Designing a nanobody against bacterial ribosomal protein uL29

The starting design is a 121-residue nanobody that sits against the helices of its target, the bacterial large ribosomal subunit protein uL29. Every structure and binding effect described here is a computed prediction, and none is measured.

Target sequence: MKPSKIRDQSVQELENERTRLEEQIFKLRFQNAVGQLDNPLKIRTVRRDLARVRTIMNEKLRAQASAPATEG

Starting nanobody: QVQLVESGGGLVQAGGSLRLSCAASGFTSKLYSMHWYRQAPGKEREWVAAITSTDDETHYADSVKGRFTISRDNAKNTVYLQMNSLKPEDTAVYYCNVALYIGDGYFRDYWGQGTQVTVSS

Predicted structure:
Amino acid sequence: MKPSKIRDQSVQELENERTRLEEQIFKLRFQNAVGQLDNPLKIRTVRRDLARVRTIMNEKLRAQASAPATEG
Amino acid sequence: QVQLVESGGGLVQAGGSLRLSCAASGFTSKLYSMHWYRQAPGKEREWVAAITSTDDETHYADSVKGRFTISRDNAKNTVYLQMNSLKPEDTAVYYCNVALYIGDGYFRDYWGQGTQVTVSS
């Protein structure tokens, strides 16, 4: 996932994406453990995306804490 | 402090049934899978069955398909292995394993002490 697309998302959308990625890496890890995963490198790719989402979400949260009160 | 306690092992005649339990505690995440492994004397430990915490997806080793059923009680964090049509070849120490999500895309394995299953001919 490209960083620019991640930055376009709200904090709530990023929270949802984090949950989705965690469920995805869990299922990939499970499939690998039971001998059903053809491409173990996919786990590393999802882990990278998870790290990007976490970083950008933290940046947005920090920026929101400093911003004037606004609607939306 | 993840803790795993297996129970339900014993001596049974060939063709009989046993139900193993693995009670787990101390989990910090909802994302985990539970597995049964077994090790016969002089043999390497072999994987037997697995189930996920999220949607109860199950998998079995070919040697036990159709005879063993893994299931889970969500409320108790307990997994069961129903073993039917037991054979002397199923004689082994059965171990419970949990692969637990610990954050940031990483997992940790925990093991129980094992429970003995002996199938007499």
């Amino acid at each position: 996932m490209k960083p620019s697309k991640i930055r376009d998302q709200s904090v709530q959308e990023l929270e949802n994406e984090r949950t989705r990625l965690e469920e995805q890496i869990f299922k990939l890890r499970f499939q690998n453990a039971v001998g059903q995963l053809d491409n173990p490198l996919k786990i590393r790719t999802v882990r990278r995306d998870l790290a990007r989402v976490r970083t950008i979400m933290n940046e947005k949260l920090r920026a929101q804490a400093s911003a004037p009160a606004t609607e939306g | 402090q993840v803790q795993l306690v297996e129970s339900g092992g014993g001596l049974v005649q060939a063709g009989g049934s046993l139900r193993l339990s693995c009670a787990a505690s101390g989990f910090t995440s909802k994302l985990y899978s539970m597995h049964w492994y077994r090790q016969a004397p002089g043999k390497e430990r072999e994987w037997v069955a697995a189930i996920t915490s999220t949607d109860d997806e199950t998998h079995y080793a070919d040697s036990v398909k159709g005879r063993f059923t893994i299931s889970r009680d969500n409320a108790k964090n307990t997994v069961y292995l129903q073993m039917n049509s037991l054979k002397p070849e199923d004689t082994a120490v059965y171990y419970c394993n949990v692969a637990l999500y610990i954050g940031d895309g990483y997992f940790r394995d925990y093991w129980g002490q094992g429970t003995q299953v002996t199938v007499s001919s």

Numbering runs sequentially along each chain, not by an antibody scheme. The binder's CDR1 and CDR2 loops gather around target F26 and F30, while framework W47 rests on target V34. Acidic binder residues form salt bridges with target K27, R29 and R54. Each new design mutates the best one so far, called the working design, and is compared with it.

Is the design with L31→A, S33→N and Y106→K predicted to bind worse than the start? Yes, far worse. In CDR1, L31 lies against target E22 and F26, and S33 against target F26 and F30, while Y106 in CDR3 leans on target R47. The mutant has no reliable pose. Lost nonpolar surface or a lysine facing an arginine could be responsible, but the three mutations cannot be separated.

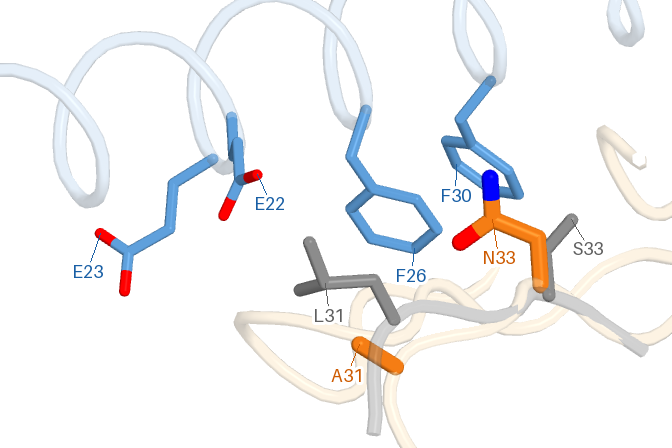
L31→A and S33→N laid onto the earlier pose near target E22, E23, F26 and F30, with old side chains gray, new ones orange and target residues blue. Only one of the repeated predictions is pictured each time, with dashes for its possible hydrogen bonds; the text follows the consensus of the predictions, so the two can differ.

Does D104→P raise predicted binding? It doesn't; it lowers it sharply. D104 in CDR3 forms a salt bridge with target R54, and with proline the binder cannot be placed with confidence. Proline removes the charge and restricts the backbone, and either might unsettle the loop.

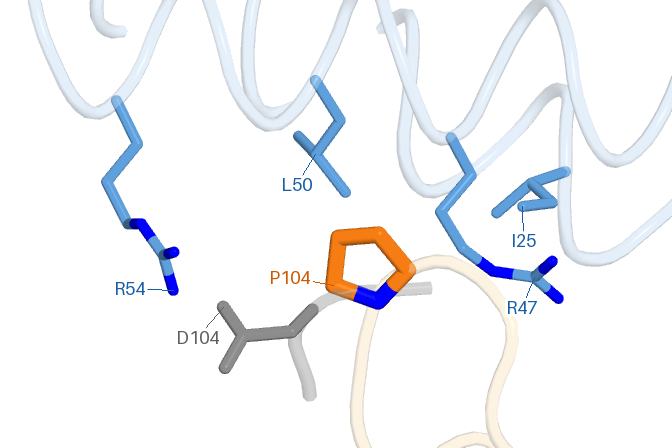
D104→P laid onto the earlier pose near target I25, R47, L50 and R54.

Is E57→K with G105→D a predicted upgrade? No, a large downgrade. E57 in CDR2 pairs with target K27, touches target F30 and hydrogen-bonds to target Q31. The backbone of G105 in CDR3 hydrogen-bonds to target R47. No dependable pose remains, perhaps because lysine now faces lysine, or because the loop has little room beyond glycine.

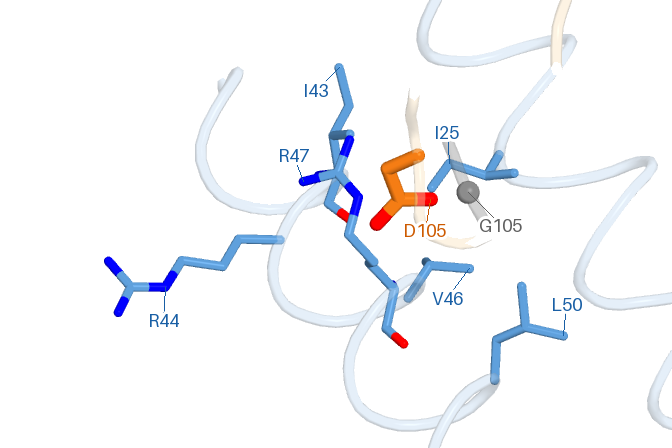
G105→D laid onto the earlier pose near target I25, R47 and L50.

Better, worse or tie: which prediction fits L31→R, T52→D and A99→D? Better. R31 keeps the leucine's contact with target F26 and adds a salt bridge to target E22. D52 in CDR2 stays against target F26 and F30 while pairing with target K27. In CDR3, D99 forms a salt bridge with target R29, which alanine only grazes.

Binder H35 loses contact with target F30, and binder D104 comes near the like-charged target E22. The added charge pairs plausibly outweigh these costs, though no one mutation can take the credit. All three enter the working design.

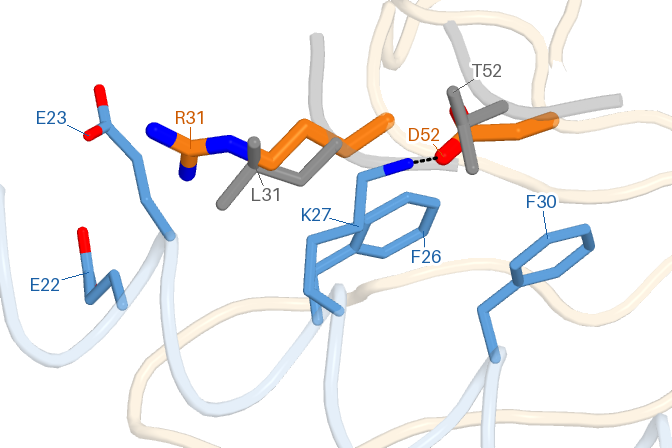
L31→R and T52→D beside target E22, E23, F26, K27 and F30.

Is D104→W predicted to bind worse than this new working design? Yes, it is worse. The aspartate sits awkwardly near target E22 but pairs with target R54. Tryptophan lies across target R18, L50 and R54 and makes a backbone hydrogen bond to target E22, and binder Y101 gains contact with target I25. The extra packing may not repay the lost salt bridge here, and D104 stays.

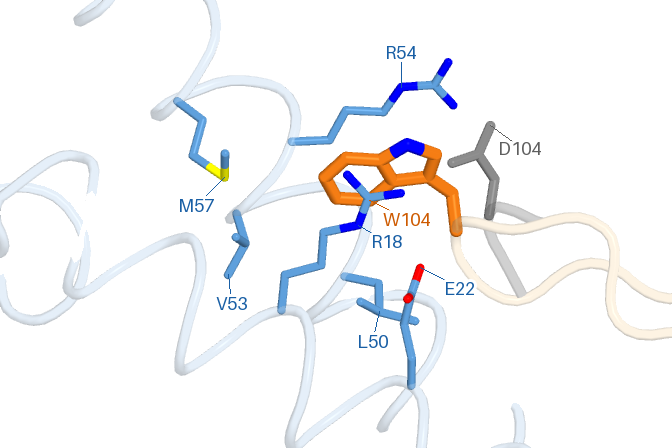
D104→W among target R18, E22, L50, V53, R54 and M57.

Do R31→W, Y32→L and T54→A raise predicted binding? They don't; it falls steeply, and the pose becomes uncertain. Tryptophan cannot replace the salt bridge from R31 to target E22. Y32 in CDR1 brushes target F26 and T54 in CDR2 rests on it, so shrinking them may also loosen the fit around that ring.

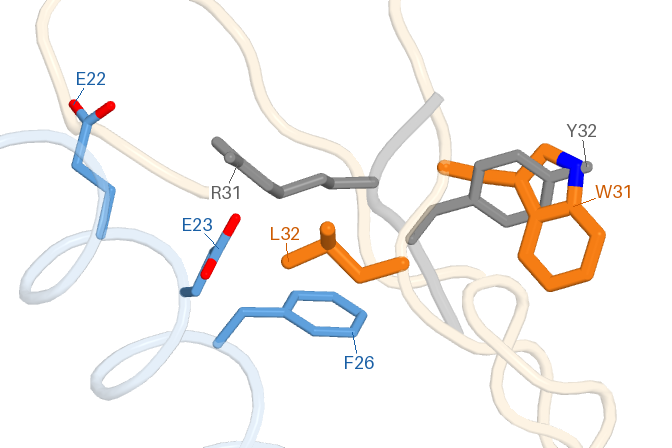
R31→W and Y32→L laid onto the earlier pose near target E22, E23 and F26.

Is Y32→M with S33→R an upgrade in the prediction? No, a major downgrade, with no trustworthy pose. Binder Y32 has little contact to lose, though it may support its loop. Binder S33 sits against target F30, where a long, charged arginine could be hard to accommodate.

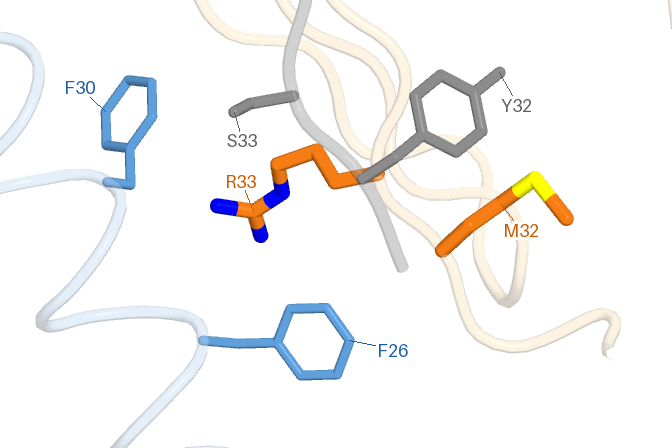
S33→R and Y32→M beside target F26 and F30.

Do R31→E, I51→R and Y101→P come out better, worse or tied? Far worse, by prediction, and without a settled pose. Glutamate at binder position 31 would repel target E22, and proline removes the CDR3 tyrosine that touches and hydrogen-bonds to that same residue. I51 in CDR2 hardly reaches target F30, so any harm from arginine there may be structural.

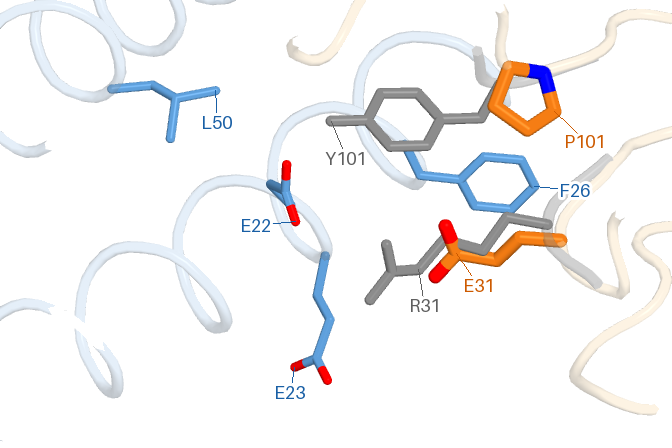
R31→E and Y101→P laid onto the earlier pose near target E22, E23, F26 and L50.

Is F107→L expected to bind worse than the working design? Yes, far worse. F107 in CDR3 nestles against target F26 and R29, whereas the leucine version finds no convincing pose. Since this mutation stands alone, it suggests that being hydrophobic is not enough and that the broad, flat ring matters.

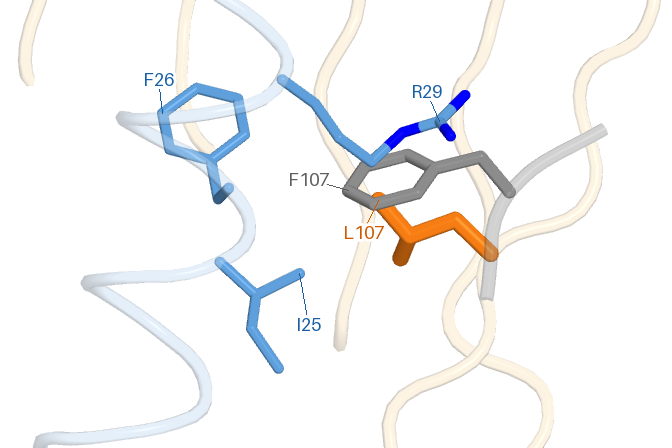
F107→L beside target I25, F26 and R29.

Does A50→V with Y101→R raise predicted binding? It doesn't; it lowers it greatly, leaving the pose unresolved. A50 in CDR2 touches target F30, and a branched valine may crowd it. Arginine could in principle pair with target E22, but it gives up the ring and hydroxyl that binder Y101 sets against that residue.

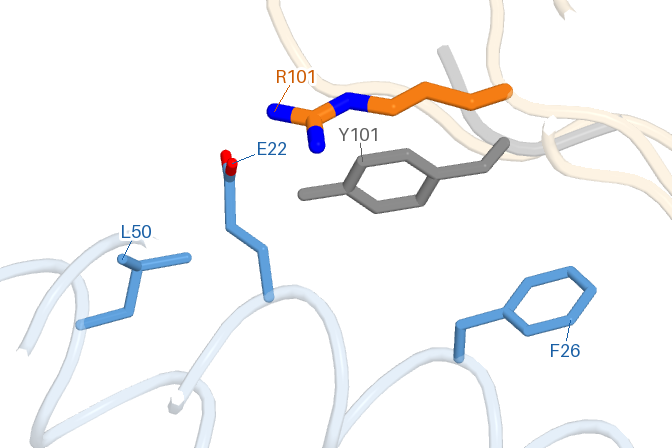
Y101→R laid onto the earlier pose near target E22, F26 and L50.

Is T54→K with D104→N a predicted upgrade? No, a severe downgrade. Binder T54 touches target F26 and binder D104 pairs with target R54, but neither replacement holds a steady contact. Binder D52 also slips off target F26. Losing an acid and adding a base plausibly suits this largely positive surface poorly.

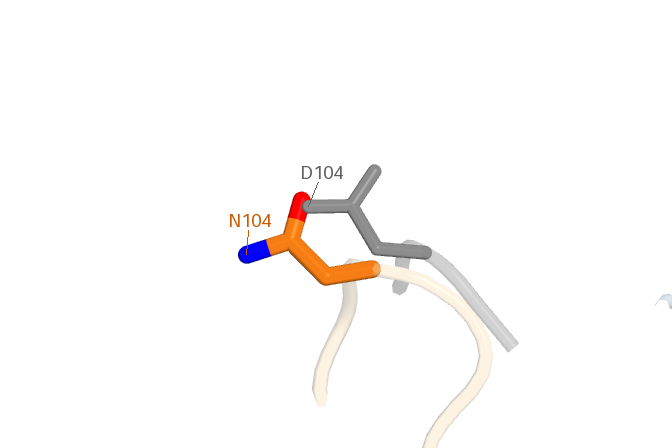
D104→N with the old binder laid onto the new pose, where no target residue is close enough to be drawn.

Better, worse or tie: what is predicted for S33→G, T54→I and D99→S? Much worse, with no secure placement. Glycine removes the side chain touching target F30, isoleucine adds bulk at target F26, and serine cannot keep the salt bridge to target R29. Any of these could contribute.

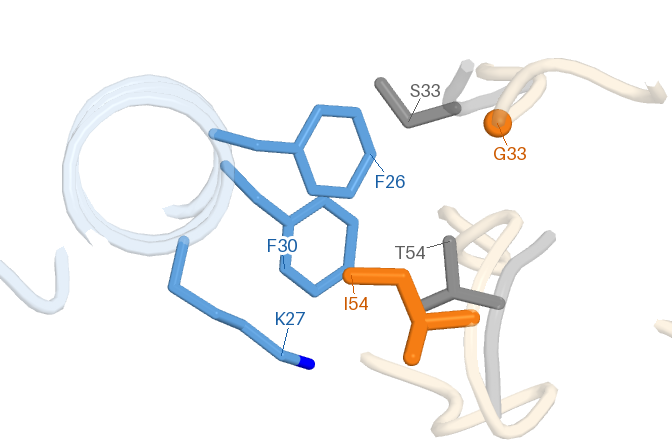
T54→I and S33→G laid onto the earlier pose near target F26, K27 and F30.

Is Y32→Q with D52→N predicted to bind worse than the working design? Yes, by a wide margin, and its pose is unreliable. Asparagine resembles binder D52, which lies on target F26 and F30, but lacks the charge that pairs with target K27. That may matter, although replacing binder Y32, at the fringe of target F26, clouds the inference.

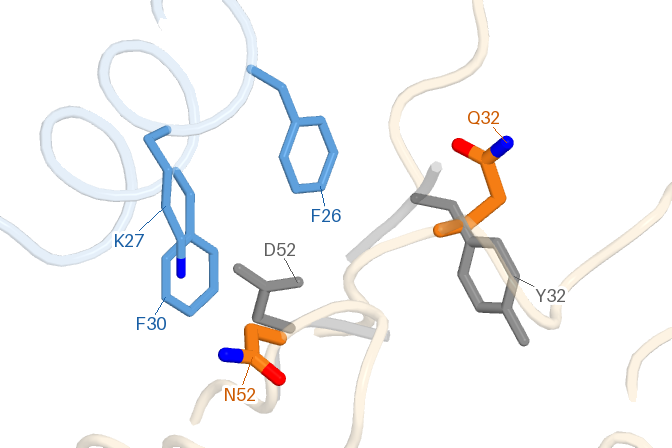
D52→N and Y32→Q laid onto the earlier pose near target F26, K27 and F30.

Does H59→Y raise predicted binding? It doesn't; it lowers it a great deal. Histidine and tyrosine at this CDR2 position both touch target F30, V34 and Q36. Binder H35 regains contact with target F30 while binder E57 loses it. These small shifts do not explain so large a drop.

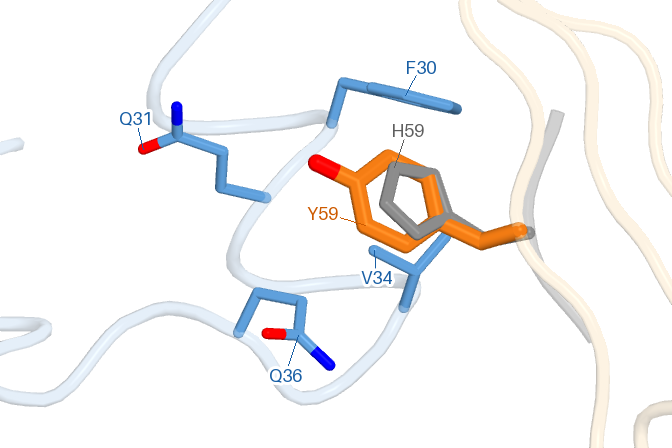
H59→Y beside target F30, Q31, V34 and Q36.

Is S33→I with D109→E a predicted upgrade? Yes, an upgrade. In the working design binder S33 touches only target F30, while isoleucine spans target F26, R29 and F30. E109 in CDR3 preserves the aspartate's salt bridge to target R29. Binder H59 trades packing for a hydrogen bond with target Q36, and binder A50 leaves target F30. Fuller nonpolar contact between the two phenylalanines is a plausible cause, though the longer acid may help too. Both mutations are carried forward.

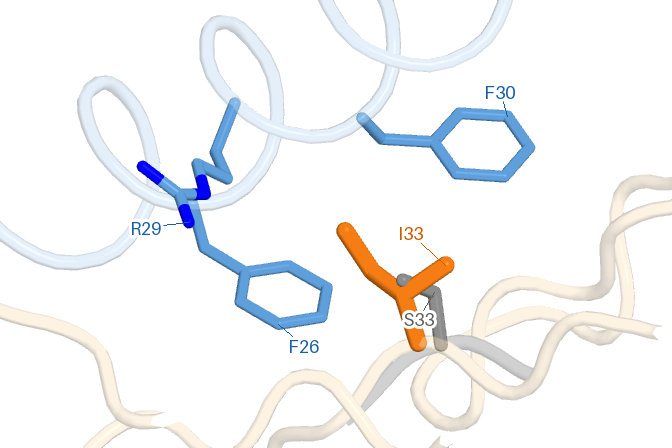
S33→I beside target F26, R29 and F30.

Is D104→W on this background predicted to be better, worse or a tie? Better, and it joins the working design. Tryptophan again gives up the salt bridge to target R54, removes the like charge near target E22 and makes a backbone hydrogen bond to that glutamate. It now reaches target M57 as well as R18, L50 and R54.

Binder Y101 gains contact with target F26 and binder H59 with target Q36, while binder F107 loses target I25. The same mutation scores a loss without I33 and E109, so those residues may seat the binder in a way that lets the large ring fit.

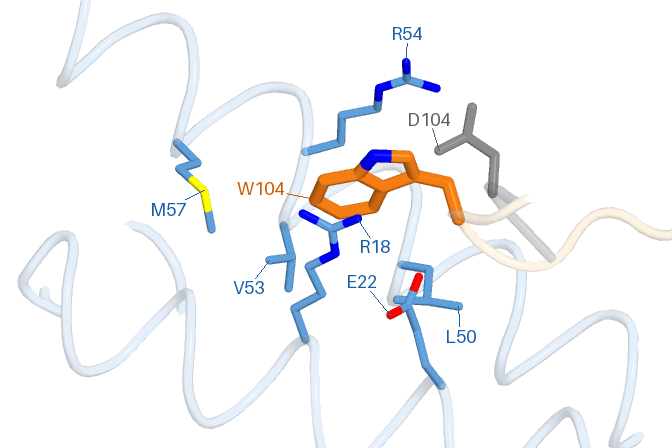
D104→W among target R18, E22, L50, V53, R54 and M57.

Is I51→P with G105→L expected to bind worse than the working design? Yes, far worse, with no clear pose. Binder I51 only skims target F30, but proline could distort its strand. Leucine adds bulk where the backbone of binder G105 meets target R47, which might break that hydrogen bond.

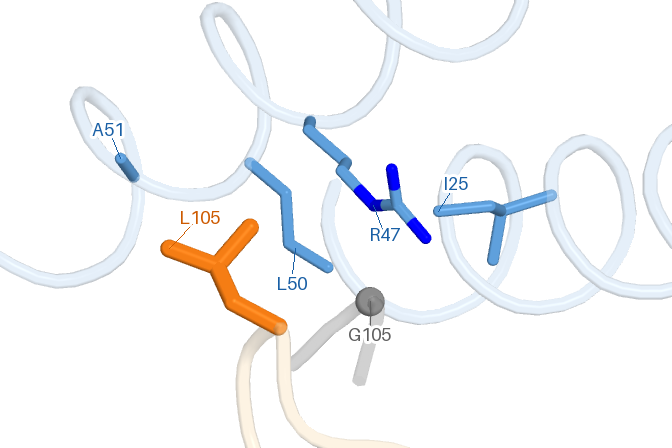
G105→L beside target I25, R47, L50 and A51.

Do E57→Y, Y101→S and G105→L raise predicted binding? They don't; they lower it heavily, and no firm pose emerges. The design gives up the acid paired with target K27, the tyrosine on target E22 and F26, and the glycine beside target R47. Their separate costs are unknown.

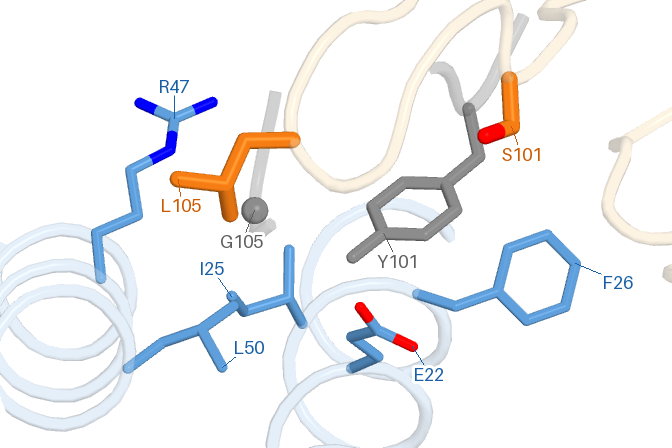
G105→L and Y101→S beside target E22, I25, F26, R47 and L50.

The best design overall carries L31→R, S33→I, T52→D, A99→D, D104→W and D109→E. It is predicted to bind far better than the start, with a confidently modelled interface.

Final nanobody: QVQLVESGGGLVQAGGSLRLSCAASGFTSKRYIMHWYRQAPGKEREWVAAIDSTDDETHYADSVKGRFTISRDNAKNTVYLQMNSLKPEDTAVYYCNVDLYIGWGYFREYWGQGTQVTVSS

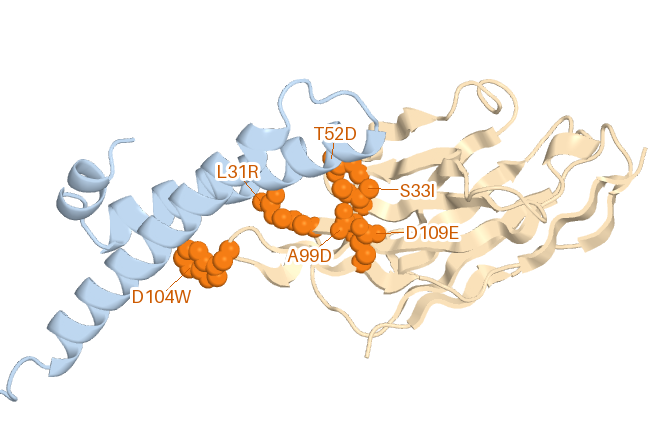
The whole final complex, with the target pale blue, the binder pale orange and side chains that differ from the start shown as orange spheres.

The predictions favor a binder that covers target F26 and F30 closely and meets the neighboring positive charges with acids. Binder I33 and aromatic F107 supply nonpolar contact, supported by R31 and T54 on target F26. Binder D52, D55 and E57 surround target K27, while D99 and E109 pair with target R29. Binder Y101 hydrogen-bonds to target E22, although R31 no longer shows its salt bridge there. At one edge, binder W47 and H59 cover target V34. At the other, binder G105 and Y106 meet target R47, and W104 covers the patch around target L50 and M57, a gain seen only alongside I33 and E109.

The clearest things to avoid are leucine at binder position 107, tyrosine at 59 and proline at 104, each strongly disfavored on its own. The predictions also lean against removing the acids facing target K27 and R29 or replacing binder Y32, Y101 or G105, though that evidence comes only from combined mutations.